Mutating a minibinder against a bacterial Hsp90 activator homologue

The starting design was an 84-residue minibinder that laid one of its strands alongside the N-terminal strand of its target, a bacterial Activator of Hsp90 ATPase homologue 1/2-like C-terminal domain-containing protein. All structures and binding effects described here were computed, not measured.

Target sequence: MNAVAQVVAKAEMLIRRPIAEVFEAFVDPAITARFWFSRGDARLEAGKRLRWHWDMYGVSQEIEVKDLQTNRRILIEWPNGDSNPSQVEWLFEELPGAGTFVSIRNSGFVGTPEEVIPRVVDATEGFTLVLAGLKACLEHGIALNLVADRFPRGLDG

Starting binder: GREREISQGSTANVVLSKDGKTAYIFLHLNFRSRDTGRRDSAQVLFVVPADEVEPALDLIAEKVAFAIENLATKDEVEALFLSL

Folding the sequences together gives this model.
């Protein structure tokens, strides 16, 4: 029996803002909604279940906050089709003189390679758009609407 | 896919290849990490011949029980499965 590497979606980006500001942008749904989902029920808090809404698509997801380490880490779980929840992990690193390096990893996709690979590619694209929107928002005060504009005909189109 | 509970909060999902000869076992382990005291999870993929699924699940369950009973850290959990 051999353990093998999981197929993992990963997106990383330097955000040229202080680590506390960048971390808070993912914790406070009023800030997160400027670049990702359209609304969230509550601030992130370890052990709490809450709901994020993508009103532009008419969908929502319940998430569970597994771990929250201020200015260092966020770990959540959310639905993964008919299998176990997948997990999403943020790591935040201060780069002195440069800003905050954000690494987002989504793991736990279950299925055959033919089923999993497209989902990993989609998640990688999605989190890359999230980080790009965050960068525009925090560094330049610009709303790019990248998440909504990715599927202008809706998720069915 | 076939889901099997390994322990409370931890499961294994078994997915067969198209030809049915290979099994993909997706372990989702929930635990409380000794070093942080907080809830955490680990996810591990095993690839085995389809006719070896049951002994593989038994071994995985044994290793999971050991990790939980010993309040493993995340690093210890991940290292445990490298020894399989």
């Amino acid at each position: 029996m051999n353990a093998v590497a999981q197929v993992v979606a990963k997106a990383e980006m330097l955000i040229r803002r202080p680590i506390a500001e960048v971390f808070e942008a993912f914790v406070d749904p009023a800030i997160t909604a400027r670049f990702w989902f359209s609304r969230g029920d509550a601030r992130l808090e370890a052990g709490k279940r809450l709901r994020w809404h993508w009103d532009m698509y008419g969908v929502s997801q319940e998430i569970e906050v597994k771990d929250l380490q201020t200015n260092r880490r966020i770990l959540i779980e959310w639905p993964n089709g008919d299998s176990n929840p997948s997990q999403v992990e943020w790591l935040f690193e201060e780069l002195p003189g440069a800003g905050t390096f954000v690494s987002i990893r989504n793991s736990g996709f279950v299925g055959t390679p033919e089923e999993v690979i497209p989902r990993v590619v989609d998640a990688t694209e999605g989190f890359t758009l999230v980080l790009a929107g965050l960068k525009a928002c925090l560094e330049h005060g610009i709303a790019l609407n990248l998440v909504a504009d990715r599927f202008p005909r809706g998720l069915d189109g | 896919g076939r889901e099997r509970e390994i322990s409370q909060g931890s499961t294994a999902n078994v997915v067969l290849s198209k030809d049915g000869k290979t099994a993909y076992i997706f372990l989702h382990l929930n635990f409380r990490s000794r070093d942080t005291g907080r809830r955490d999870s680990a996810q591990v993929l095993f690839v085995v011949p389809a006719d070896e699924v049951e002994p593989a699940l038994d071994l995985i369950a044994e290793k999971v029980a050991f990790a939980i009973e010993n309040l493993a850290t995340k690093d210890e959990v991940e290292a445990l499965f490298l020894s399989l």

On the binder's fourth strand, L45 and V47 made backbone hydrogen bonds with target V4 and N2. Binder F46, V48, L59, I60 and L84 gathered around target M1, while binder V15, Y24 and F26 covered the target loop from F109 to P113.

The first round tried Q43R on the fourth strand. The glutamine had hydrogen-bonded to target Q6, P85, S107 and G108 and rested against Q87. The ranking was essentially unchanged, and the mutation was not kept. Arginine formed a salt bridge with target E77, but binder H28 lost its bond to that residue, so gains and losses may have cancelled.

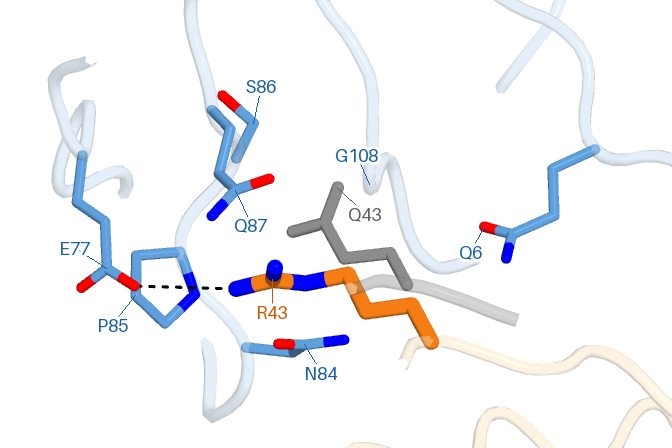
Q43R near target Q6, E77 and Q87, with the old side chain gray, the new one orange and target residues blue. Each close-up shows one of several predicted models, with close polar atoms joined by dashes; the description keeps to bonds found in a majority of the models.

The second round combined Q43R with V44I and V47I. Along the strand from Q43 and its polar contacts, V44 had grazed target A3 and Q6, and V47 had touched N2 and V4. The combination ranked higher and became the best design so far. R43 now paired backbone to backbone with target Q6, lay against Q6, S107 and G108, and hydrogen-bonded to S107. Binder I44, L27 and F26 also engaged Q6, and L82 reached target V4. Better strand pairing may explain the gain, though no single mutation can be credited.

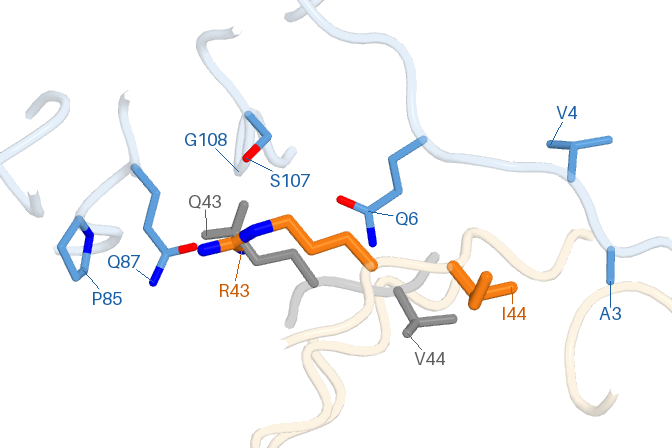
Q43R and V44I beside target V4, Q6, S107 and G108.

With those three mutations carried forward, R43V replaced the arginine lying across target Q6, S107 and G108. It is expected to reduce affinity sharply. No reliable bound arrangement emerged, perhaps because a short, nonpolar side chain cannot span this polar patch.

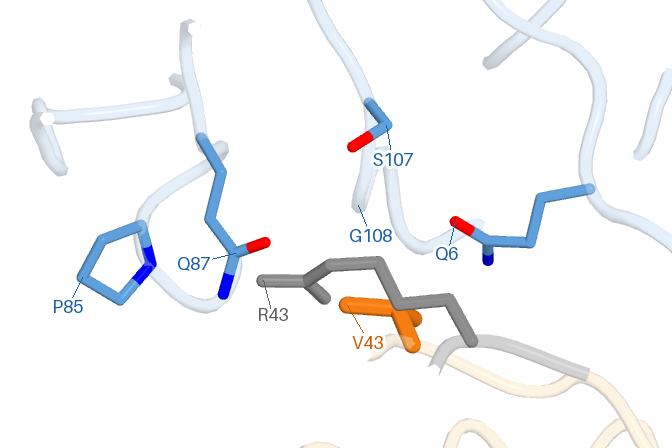
R43V with target Q6, Q87 and S107.

R43M exchanged the same arginine for a long, uncharged side chain. This underperformed in silico. Methionine still reached target Q6, S107 and G108, but without the hydrogen bonds, suggesting that length supplied only part of what arginine offered.

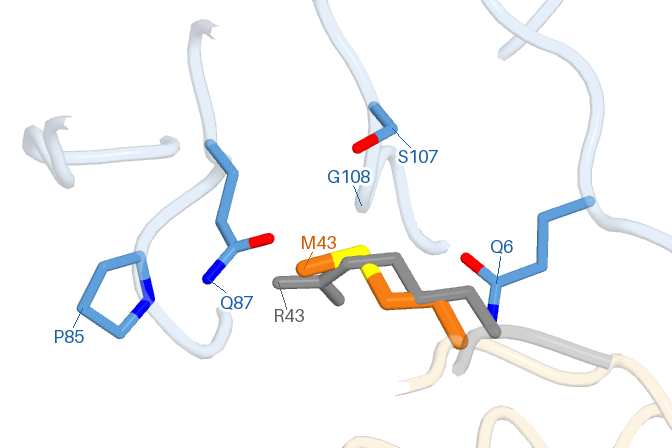
R43M with target Q6, Q87, S107 and G108.

Next came F26Y, I44F and L82R. F26 had rested on target Q6, V110 and G111, I44 had made a backbone bond to Q6, and L82 had touched V4. The calculation strongly disfavored the set and could not place the binder with confidence. Extra bulk in the paired strand or a charge beside target V4 could have been responsible.

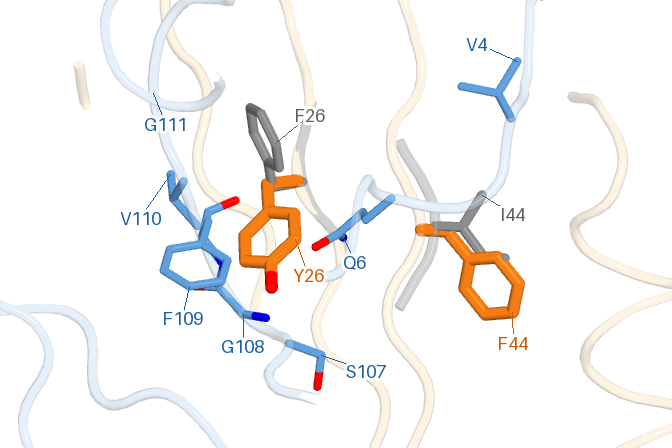
F26Y and I44F laid onto the earlier design's pose, near target V4, Q6 and V110.

L84I altered the binder's terminal residue, which had only brushed target M1. The variant ranked lower. Isoleucine made fuller contact with M1, but binder F26 and L27 lost their contacts with target Q6, and R43 lost its backbone pairing there. The local gain apparently did not cover that cost.

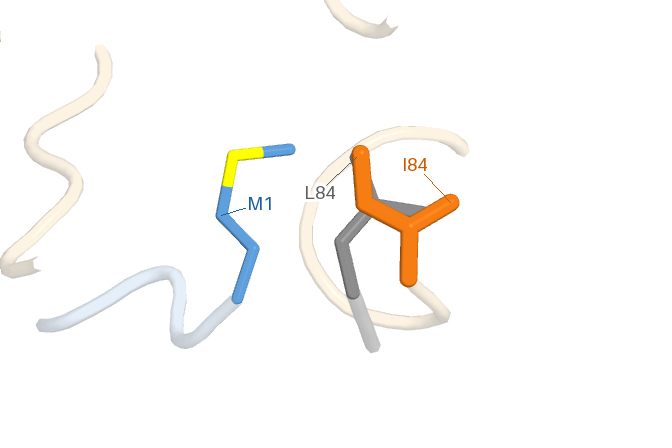
L84I beside target M1.

The following round brought together R43D, L59E and A72L. R43 had paired with target Q6, L59 in the first helix had touched M1, and A72 in a loop had no lasting contact. A large reduction in affinity is expected, and the complex had no convincing geometry. Aspartate may have been too short, or glutamate too polar for the pocket around M1, but their effects were not separated.

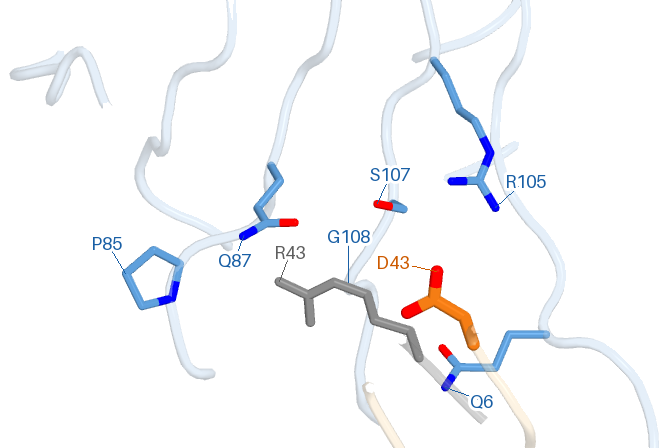
R43D among target Q6, Q87, R105 and S107.

R43L placed leucine where arginine had met target Q6, S107 and G108. It ranked far below the best design so far, with no dependable pose. Taken with valine and methionine, this suggested that the site prefers a long, flexible side chain with a polar end.

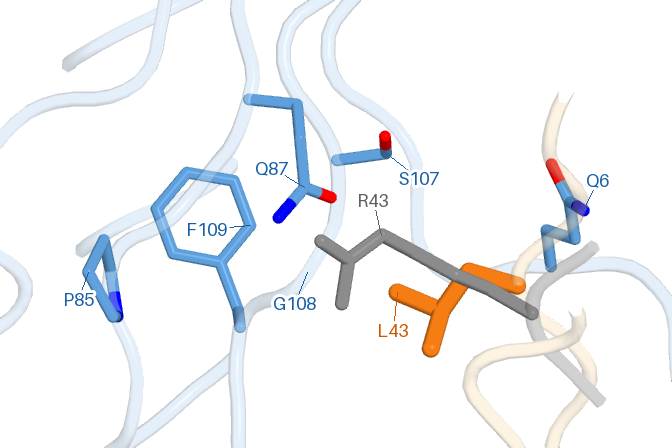
R43L near target Q6, S107 and G108.

L16F, S41N and L45E were then made together. L16 had skimmed target T112, S41 had no steady partner, and L45 had held V4 through both backbone and side chain. The trio underperformed badly in silico, leaving the binder's position uncertain. A carboxylate against nonpolar V4 is a plausible cause, although the other mutations may have contributed.

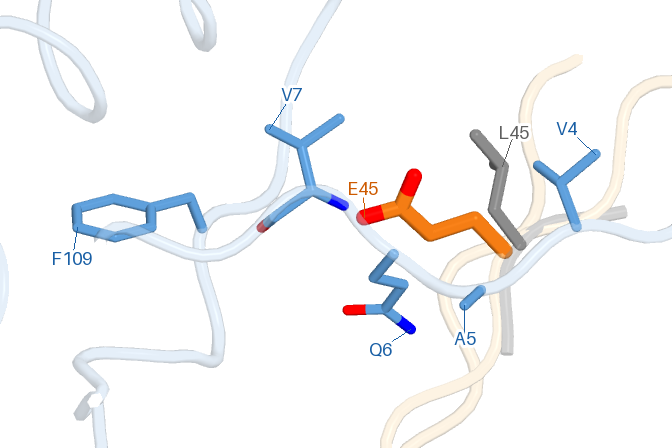
L45E laid onto the earlier design's pose, beside target V4, A5 and Q6.

Another round joined V15K and R38Y to R43L. V15 had sat against target G111 and T112, R38 had lightly touched Q69, and R43 had paired with Q6. This was heavily disfavored by the calculation, and no clear binding mode was found. Since R43L alone had done likewise, the result said little about its companions.

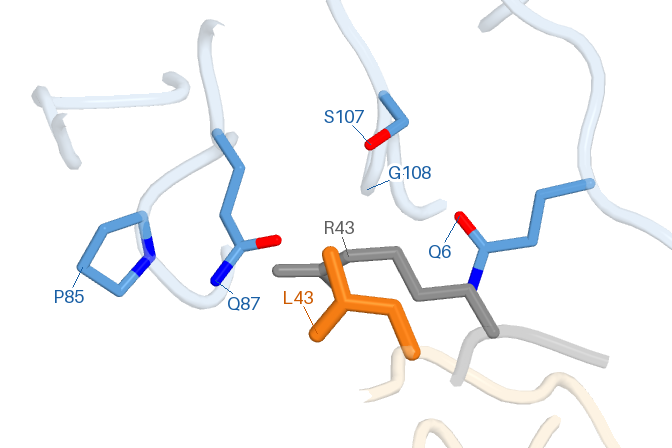
R43L, from the triple mutant, with target Q6, Q87 and S107.

L45F enlarged the leucine that lay against target V4. The mutation is expected to reduce affinity. Phenylalanine kept the V4 contacts and extended to target Q6, while binder F26 and L27 let go of Q6 and R43 lost its backbone pairing. The ring may have crowded that network.

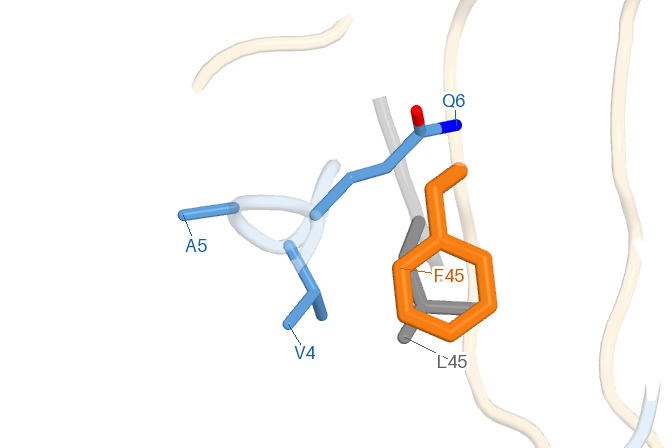
L45F alongside target V4, A5 and Q6.

On the second strand, N13Y replaced an asparagine in marginal contact with target N84 and V110. The calculation disfavored it. Tyrosine settled against target P85 and V110, yet the same interactions with Q6 were lost. Again, added packing seemed to come at the expense of strand pairing.

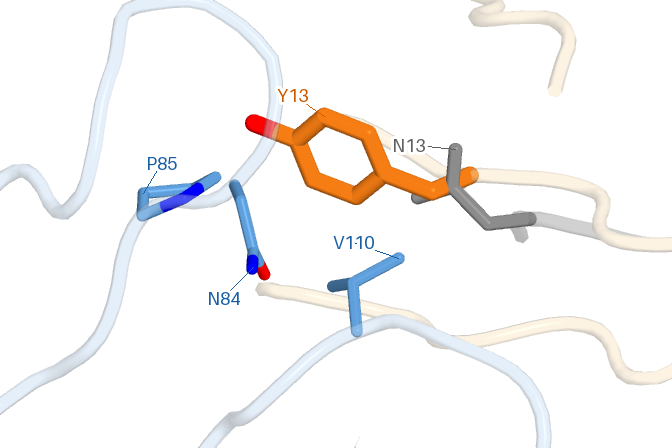
N13Y near target N84, P85 and V110.

Y24F removed the hydroxyl from the third-strand tyrosine that rested on target P113. The design ranked far lower and could not be positioned reliably. The contacts do not explain so large an effect, since the hydroxyl had shown no hydrogen bond to the target.

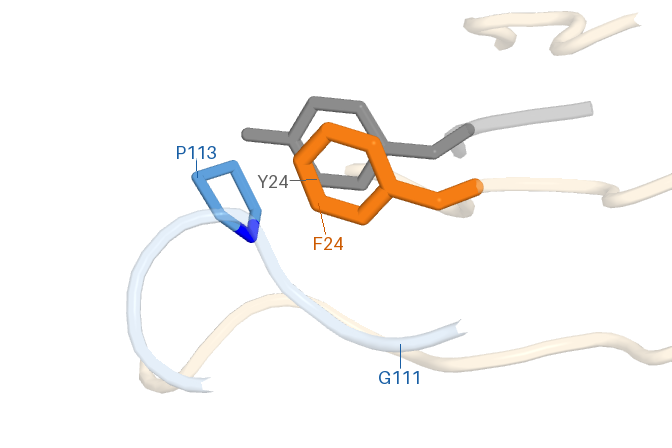
Y24F beside target G111 and P113.

Y24I, I44F and I47T then changed the tyrosine on target P113 and the isoleucines whose backbones bonded to Q6 and N2. In silico, the variant underperformed by a wide margin and gave no trustworthy pose. Losing the tyrosine may have been enough, although the strand mutations could also have mattered.

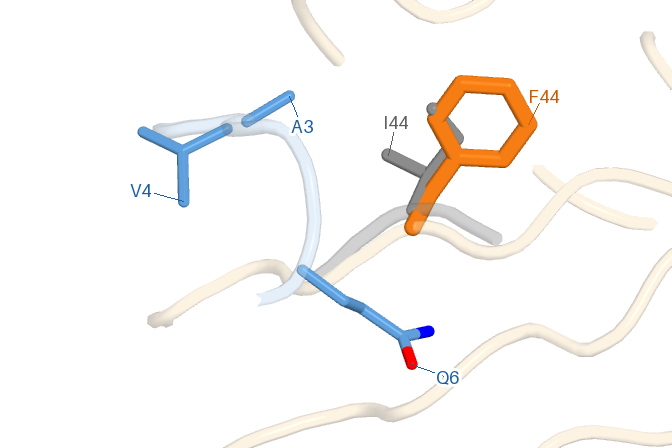
I44F laid onto the earlier design's pose, near target A3, V4 and Q6.

F81L trimmed a phenylalanine in the second helix that had scarcely reached target A3. It is expected to enhance affinity greatly, and this variant became the best design so far. Leucine made the same glancing contact, so the interface offers no direct explanation. The smaller side chain might have let the helix settle more comfortably.

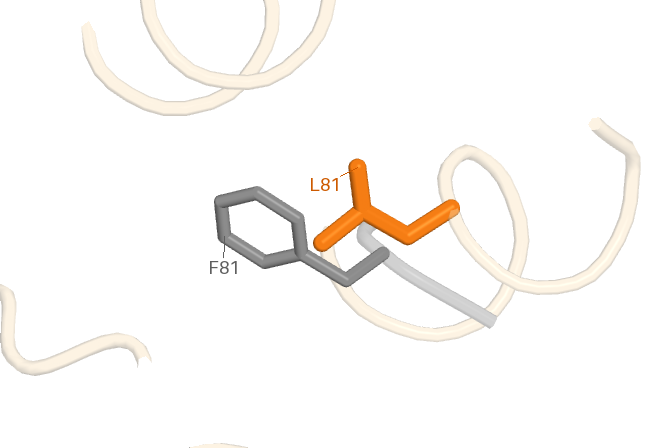
F81L, with no target residue close enough to be drawn.

On that background came F26Y, I47V and L84T. F26 had covered target Q6, V110 and G111, I47 had paired with N2, and L84 in this design had both packed against M1 and bonded to its backbone. The combination ranked lower. Tyrosine added a hydrogen bond to the backbone of target G111 and valine preserved the N2 pairing, but threonine hardly reached M1. A looser enclosure of M1 is a reasonable guess, though L84T was not tested alone.

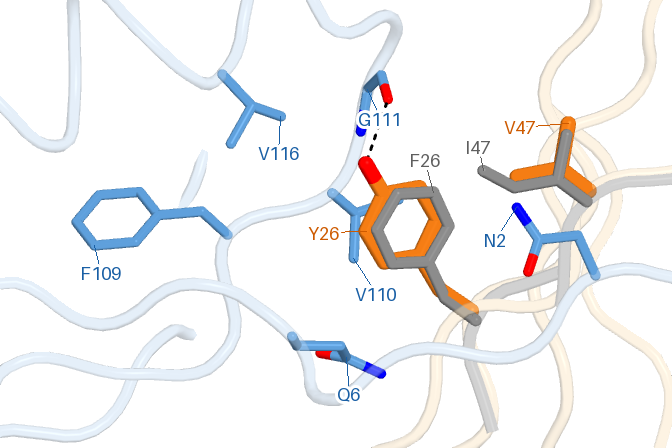
F26Y and I47V with target N2, Q6, V110 and G111.

Y24W put a larger ring in place of the tyrosine on target P113. It underperformed the best design so far in silico. Tryptophan touched both target T112 and P113, and binder N13 gained a hydrogen bond to target N84, so lost contacts do not account for the drop. The bigger ring may simply have fitted less well.

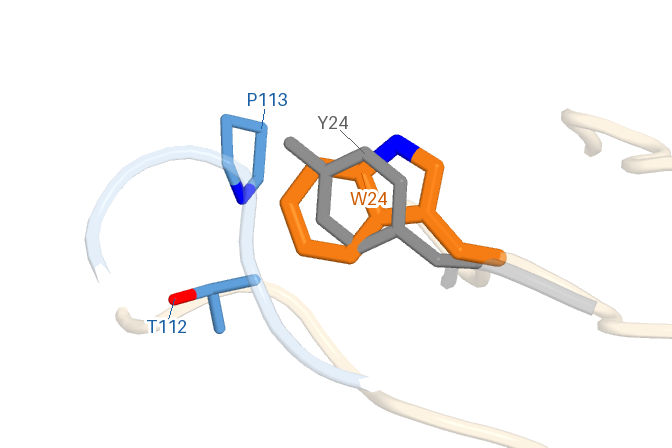
Y24W beside target T112 and P113.

Y24L swapped that same ring over target P113 for an aliphatic side chain. The calculation strongly disfavored the change. Leucine reached target P113 and V116, but the binder shifted, and its A56 and L84 came away from target M1. Tyrosine's particular shape and polar tip may have helped set the overall pose, which would fit the results for phenylalanine and tryptophan too.

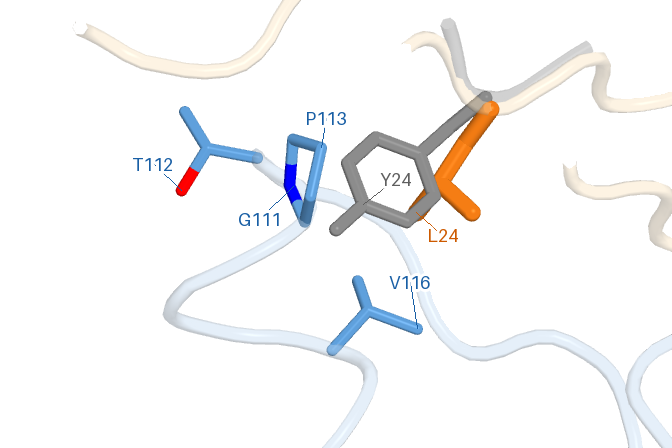
Y24L near target P113 and V116, with the old binder laid onto the new pose.

The best design overall carried Q43R, V44I, V47I and F81L. It ranked far higher than the starting design, and its interface was predicted with confidence.

Final binder: GREREISQGSTANVVLSKDGKTAYIFLHLNFRSRDTGRRDSARILFIVPADEVEPALDLIAEKVAFAIENLATKDEVEALLLSL

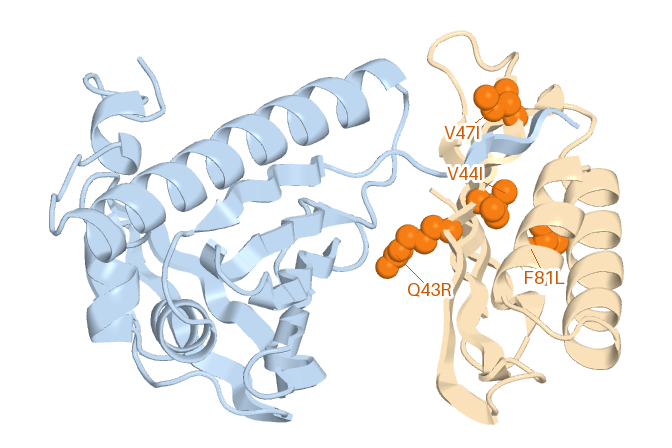
The whole final complex, with the target pale blue, the binder pale orange and the side chains that differ from the start as orange spheres.

Against this target, the predictions favor a binder that pairs its backbone with target N2, V4 and Q6, here through binder positions 47, 45 and 43, with F26, L27 and I44 also engaging Q6. They prefer a long, polar side chain such as arginine or glutamine at binder position 43, and leucine over phenylalanine at 45 and 81. Target M1 appears best served by a nonpolar pocket, built here from binder F46, V48, A56, L59, I60 and L84. Over the target loop from V110 to P113, the favored design kept binder V15, F26 and especially Y24, which no tested replacement matched.

The predictions argue against nonpolar replacements at 43, particularly branched ones. Less certainly, because the evidence came from combined mutations, they also discourage charges facing target M1 or V4 and an aromatic ring at binder position 44. Extra side-chain packing was disfavored whenever it came with a loss of the backbone pairing at target Q6.